# Fitting a Minibinder to Dipeptidase PepE

The surface covered by this binder on dipeptidase PepE from Enterobacteriaceae consisted of two strands, one near each end of the target sequence, flanked by leucine-rich helices. All structures and outcomes described here were computed, and none was checked by experiment.

Target sequence: MELLLLSNSTLPGKAWLEHALPLIANQLNGRRSAVFIPFAGVTQTWDEYTDKTAEVLAPLGINVTGIHRVADPLAAIEKAEIIIVGGGNTFQLLKESRERGLLAPMADRVKRGALYIGWSARSERAHV

Starting binder, 63 residues: MSDDKRVKFDVFDDNLRFFVRSTGEKAEVSADNDDDDYEIESYRVYREGDNYILIVRLREKKQ

The two are predicted to dock like this:
Amino acid sequence: MELLLLSNSTLPGKAWLEHALPLIANQLNGRRSAVFIPFAGVTQTWDEYTDKTAEVLAPLGINVTGIHRVADPLAAIEKAEIIIVGGGNTFQLLKESRERGLLAPMADRVKRGALYIGWSARSERAHV
Amino acid sequence: MSDDKRVKFDVFDDNLRFFVRSTGEKAEVSADNDDDDYEIESYRVYREGDNYILIVRLREKKQ
């Protein structure tokens, strides 16, 4: 499995995702087709979140499809070369992803060579 | 060193978890998953202040 994980989608003084773009480009290995999971989004619509992500990634040659826009989400995940999960409200992300049955299909696709990209992280002290 | 900062990344509904532990100039990565069927093959950490980009490759453990 290959994963690219960001602790923050924006750094001070930079455009959204700008700091990650060179690293994303270097991990693509010819991958172009992406599905985007927008369900953590609460400050913008899922369509706005998807369109913003698609716009930022288009110069890298990535084609982004919002999972909420497709007729057959499981087929879209199965075909995707890249799985992108947007950050925000983690409870909403989990709820929507479980209700739509997306968790196992995404895990299986990444196990079979899709690149996972996500910016859902938090700072912690040592715990459980 | 008493300065121990962690960032947790949750993947697939917390089924797969990554921890970046930072102590001074060093950053270490560990992974934990409920099925215990994957291990870190390789990783790179890119750090700017308290912000991290983690690039990870996992491989399946042999039973």

Each candidate was made from the incumbent, the best design so far. Edited positions belong to the binder, and the residues they contacted belong to the target.

## D10Y+F18H+N51F

Binder loop residue D10 grazed target Y116 and S120, F18 in strand 2 rested on L3 and L5, and N51 in strand 5 hydrogen-bonded to N8. The prediction placed this candidate far below the incumbent.

F51 reached P12, but H18 left both leucines, the binder shifted, and its first strand lost backbone bonds to target R122 and E124. No single edit could be blamed.

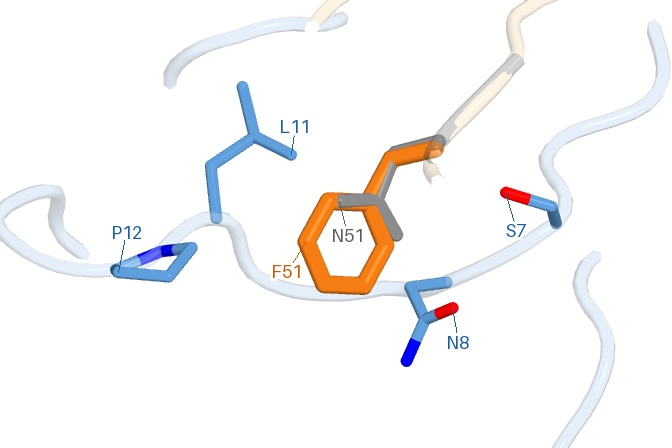
N51F beside target S7, N8, L11 and P12, with the old side chain gray, the new one orange and target residues blue. Only one of the repeated predictions is pictured each time, with dashes for its possible hydrogen bonds; a bond that most other predictions lack is treated as absent in the text.

## F9M+D13R+L54I

F9 in strand 1 and L54 in strand 5 both touched target L5, while loop residue D13 lay against L94 and L103 and paired with R98. With these edits, the target was predicted to find the binder a looser partner.

M9 kept its predecessor's contacts, R13 traded the salt bridge for contact with A107, and I54 retained only its backbone bond. Poorer packing around L5 may have contributed.

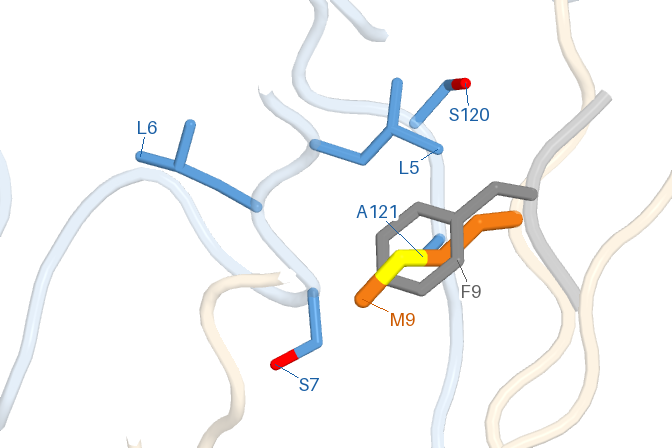
F9M among target L5, L6, S7 and A121.

## K8R+V56L

K8 in strand 1 and V56 in strand 5 made backbone hydrogen bonds to target R122 and L3, respectively. Next to the incumbent, the variant was modelled to bind about equally well.

Both bonds survived; R8 added a salt bridge to E124, and L56 leaned on L3. Losses elsewhere, including binder D13's salt bridge, perhaps offset these gains.

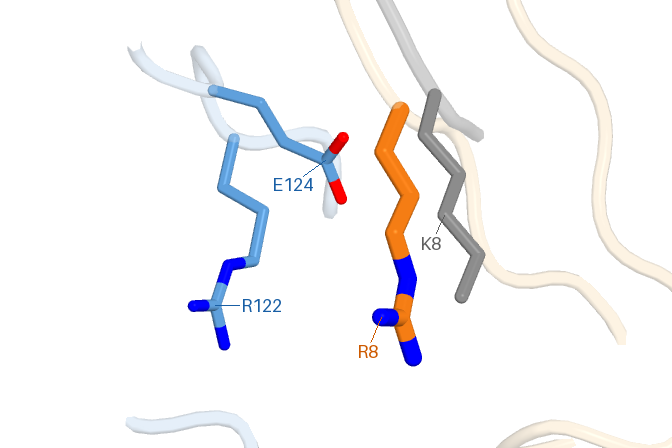
K8R beside target R122 and E124.

## D13W+F18W

Tryptophan replaced both D13, the partner of target R98, and F18, which covered L3 and L5. Predicted engagement with the target was impaired.

W18 kept both leucines, while W13 met L103, A107, V110 and Y116, and binder F12 moved toward target L93 and L94. The added bulk apparently did not repay the lost salt bridge and the rearrangement.

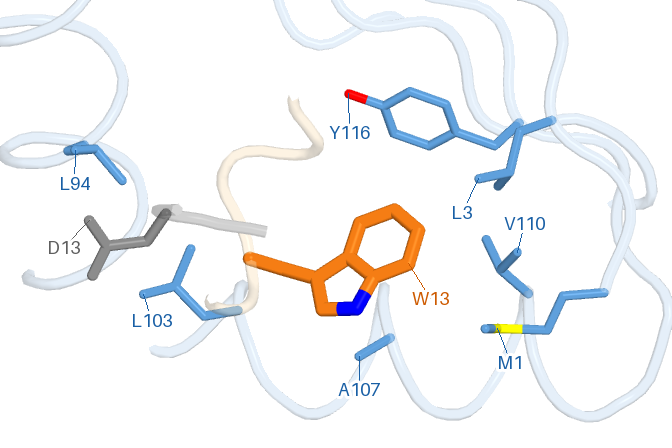
D13W amid target L94, L103, A107, V110 and Y116.

## D13P+Y46K

D13 lay against target L94 and L103, and Y46 in strand 4 against helical L23. When both were edited, the incumbent remained the better predicted binder.

P13 touched L103, M106 and A107, and K46 still reached L23. Proline may have constrained the loop, or lysine may have covered the leucine less well than a ring.

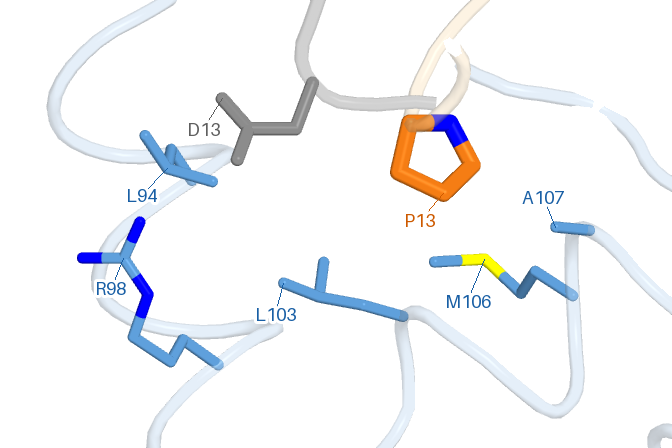
D13P near target L94, R98, L103, M106 and A107.

## D10N+I55L

D10 only brushed target Y116 and S120, whereas I55 in strand 5 sat against L4 and Q27. The computation put this candidate roughly level with the incumbent.

N10 skimmed R122, and L55 kept the same neighbors, as might be expected of edits that preserved size.

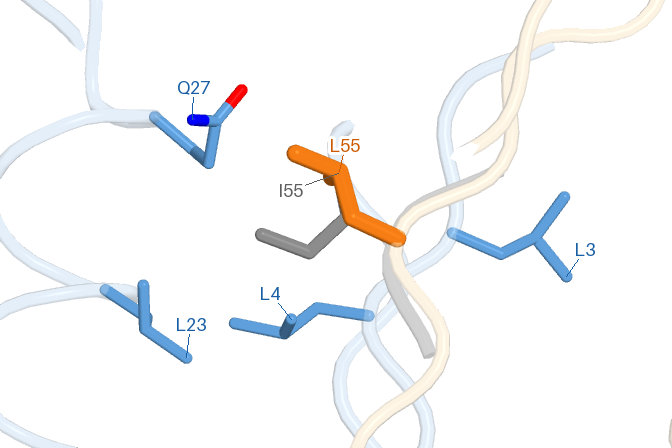
I55L with target L3, L4, L23 and Q27.

## D50E+L54Q

Loop residue D50 scarcely reached target S7, while L54 held L5 through both backbone and side chain. The edited binder was predicted to be a much looser partner.

E50 made only glancing contacts. Q54 kept the backbone bond without the packing, and the binder shifted, losing its bonds to R122 and E124. Polar glutamine probably suited L5 poorly, although the earlier isoleucine had also lost this contact, suggesting that shape mattered too.

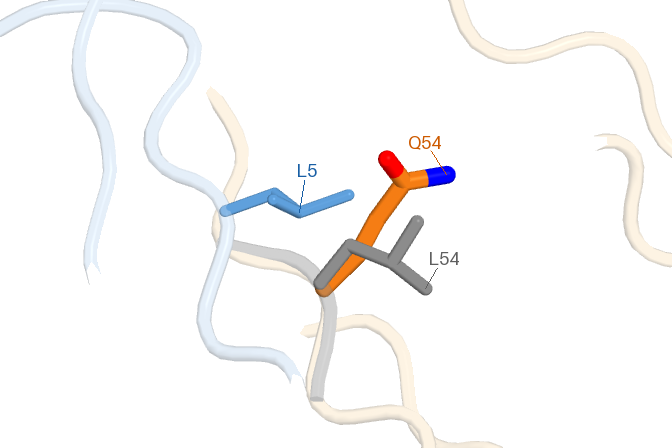
L54Q beside target L5.

## D13V+F19E+K61V

D13 formed its salt bridge with target R98; F19 in strand 2 and loop residue K61 had no lasting target contact. Compared with the incumbent, this variant was predicted to bind better, and all three edits were carried forward.

V13 nestled among M1, A107, V110 and Y116, while E19 and V61 stayed off the interface. Binder F12 reached target V85, and binder D10 gained a backbone bond to S120. A compact nonpolar residue plausibly suited this hydrophobic patch better than arginine, tryptophan or rigid proline, though no edit at position 13 was tested alone.

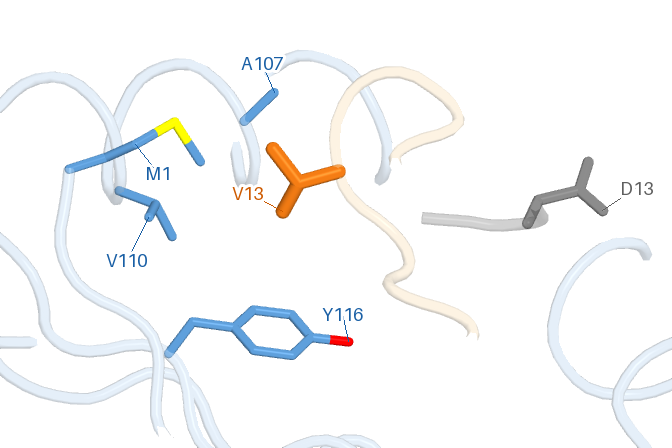
D13V with target M1, A107, V110 and Y116, the old binder laid onto the new pose.

## D4E+I53T

Loop residue D4 grazed target R125, and I53 in strand 5 touched L4, H19, A20 and L23. With these edits, modelled engagement was enhanced, and the candidate became the incumbent.

E4 made a backbone bond to A126, and T53 settled against L4, L6 and L23. Longer backbone pairing may have helped, as may threonine's smaller, still strand-favoring shape.

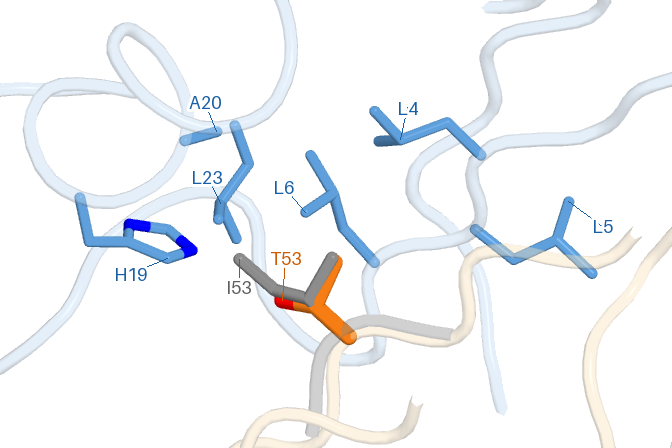
I53T among target L4, L6, H19, A20 and L23.

## D14Y+Y46E+N51Q

Loop residue D14 formed a salt bridge with target K111, Y46 covered L23, and N51 hydrogen-bonded to S7 and N8. Against this candidate, the incumbent was by far the better predicted binder.

Y14 met M1, A107 and V110, E46 stayed on L23, and Q51 still bonded to S7. Loss of the salt bridge and of binder D10's bonds to S120 may have outweighed the new packing.

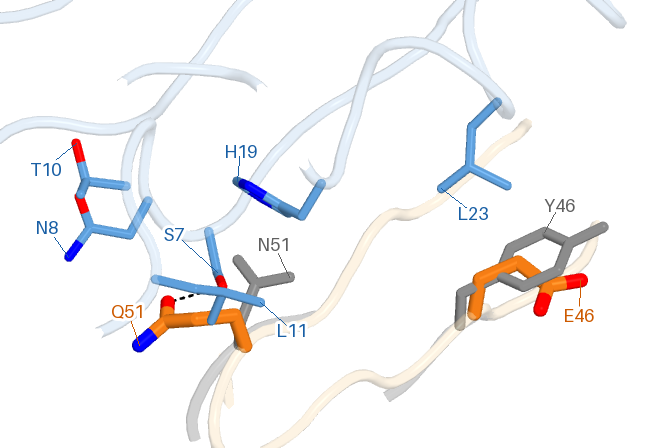
N51Q+Y46E with target S7, N8, L11, H19 and L23.

## R6V+K8P

In strand 1, R6 and K8 paired with the backbone of target E124 and R122. The prediction placed the edited binder far below the incumbent.

Neither new residue held a contact, and the flanking bonds to A126 and S120 disappeared. Proline, which lacks the amide hydrogen used in strand pairing, was the likelier cause.

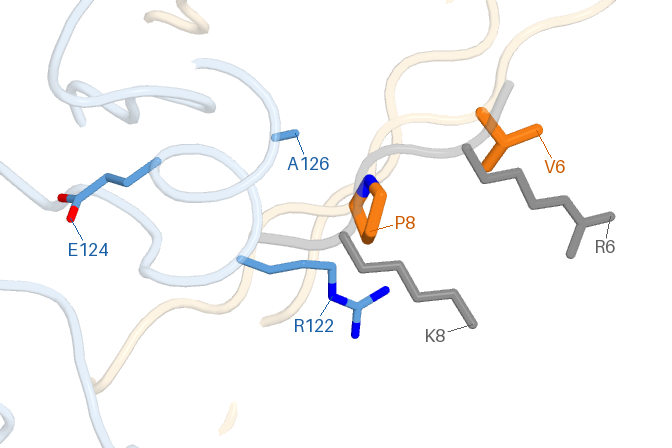
R6V+K8P near target R122, E124 and A126.

## F18A+N51A

F18 rested on target L3 and L5, and N51 bonded to S7 and N8. With alanine at both positions, the target was expected to find the binder a tighter partner, and both edits were kept.

A18 only skimmed L5, while A51 fitted against N8 and L11. The contacts did not explain the gain.

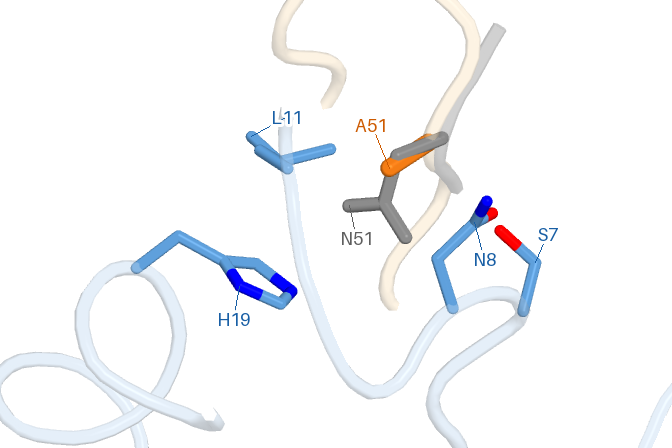
N51A beside target S7, N8, L11 and H19.

## F12L+K62P

Loop residue F12 sat among target V85, T90, L93 and L94; K62, near the chain's end, had no stable contact. Next to the incumbent, the variant was predicted to bind about as well and was not adopted.

L12 touched L93, L103, M106 and Y116 and kept the backbone's bond to Y116, while P62 stayed free. Leucine apparently supplied comparable hydrophobic contact.

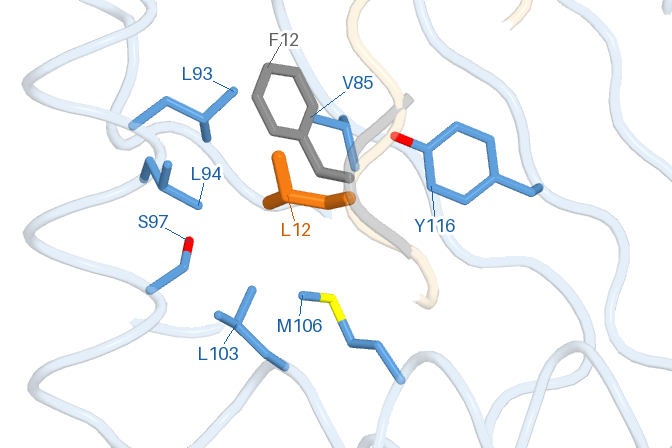
F12L amid target V85, L93, L94, L103, M106 and Y116.

## S2P+F12L+N15Q

Of these loop residues, S2 brushed target A126 and V128, F12 occupied the pocket by L93, and N15 had no regular partner. The edits made the binder a far looser predicted partner.

It shifted, no new residue held a contact, and backbone bonds to S120, R122 and E124 were lost. Since F12L had been tolerated, the other edits or the combination seemed responsible.

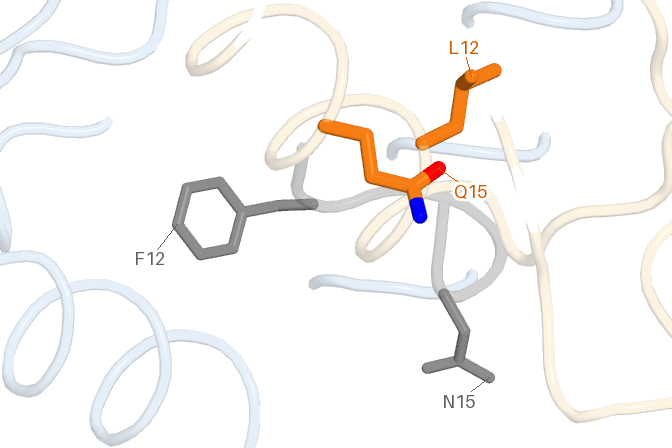
F12L+N15Q, the old binder laid onto the new pose, with no target residue close enough to draw.

## R6V+K8E

R6 and K8 held target E124 and R122 through the backbone. After these edits the incumbent was roughly matched in predicted binding, and it stayed in place.

V6 and E8 kept both bonds, and E8 added a salt bridge to R122. The contrast with R6V+K8P pointed to proline as the cause of that earlier loss.

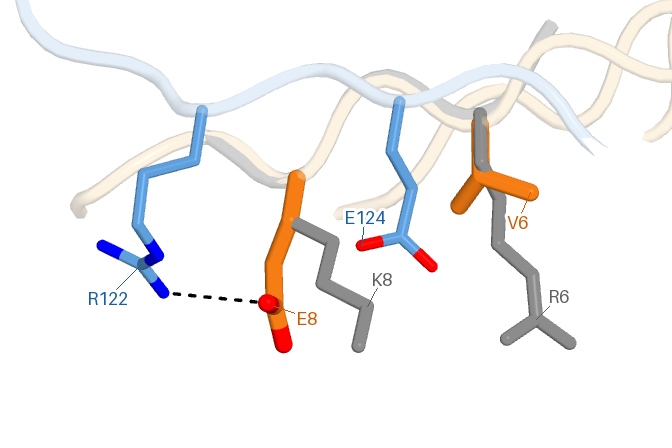
R6V+K8E beside target R122 and E124.

## K8P+F12L

K8 paired with target R122, and F12 lay against V85, T90, L93 and L94. The computation put this candidate far below the incumbent.

P8 lost contact, L12 merely grazed M1, and in the shifted pose binder F9 left target L5 and L6. Interrupted strand pairing was again the probable reason.

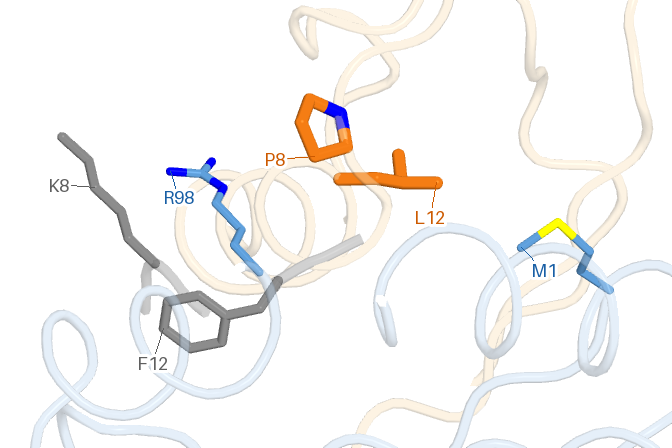
K8P+F12L with target M1 and R98, the old binder laid onto the new pose.

## F12L+N15Q+D34P

F12 filled the pocket beside target L93, while loop residues N15 and D34 had no persistent contacts. The target was predicted to find this candidate a much looser partner.

None of the new residues engaged, and the displaced binder lost its bonds to R122 and E124. Both candidates containing F12L+N15Q thus fared badly, hinting that N15 helped shape the binder's loop, although N15Q was never isolated.

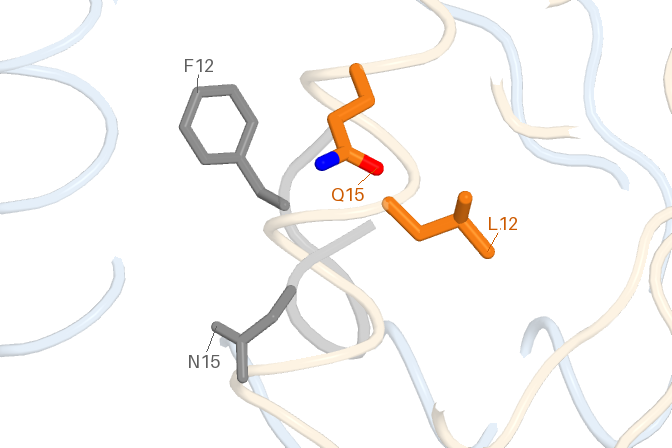
F12L+N15Q, the old binder overlaid on the new pose, with no target residue within drawing range.

## K8P+D32R

K8 bonded to the backbone of target R122, and D32 in strand 3 had no steady partner. Next to the incumbent, the variant was modelled to bind far worse.

Neither P8 nor R32 held the target, the pose changed, and binder R6 lost its bond to E124. As in every candidate carrying K8P, proline appeared to unzip the strand.

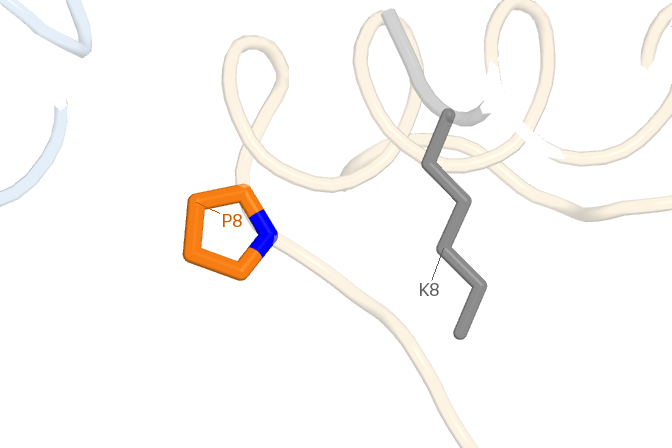
K8P, the old binder laid onto the new pose, with no target residue near enough to show.

## What the target wants from a binder

The best design was the F18A+N51A candidate, which carried D4E+D13V+F18A+F19E+N51A+I53T+K61V in all and was predicted to bind far better than the start.

Final sequence: MSDEKRVKFDVFVDNLRAEVRSTGEKAEVSADNDDDDYEIESYRVYREGDAYTLIVRLREVKQ

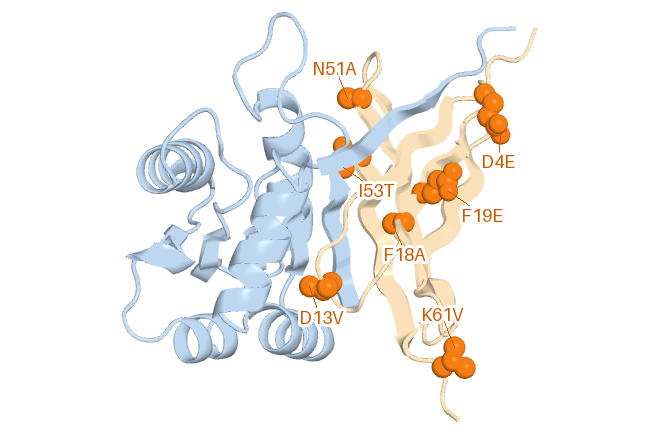
The final complex, with the target pale blue, the binder pale orange and side chains that differ from the start as orange spheres.

The predictions favored backbone pairing along both target strands. Binder Y52, L54, V56 and L58 paired with target S7, L5, L3 and M1, while binder R6, K8 and D10 paired with target E124, R122 and S120. Binder position 8 accepted either charge, and extra salt bridges there brought no evident gain.

For side chains, the favored binder had leucine at 54 against target L5, nonpolar residues at 9 and 11 nearby, and isoleucine or leucine at 55. Its loop placed phenylalanine at 12 by target L93 and L94, valine at 13 by A107 and Y116, and aspartate at 14 opposite K111. Small residues sufficed at binder positions 18, 51 and 53.

The predictions argued most clearly against proline at binder position 8. Less certainly, because edits came in groups, they disfavored replacing L54, putting a charge at 46, placing arginine, tryptophan or proline at 13, and combining F12L with N15Q.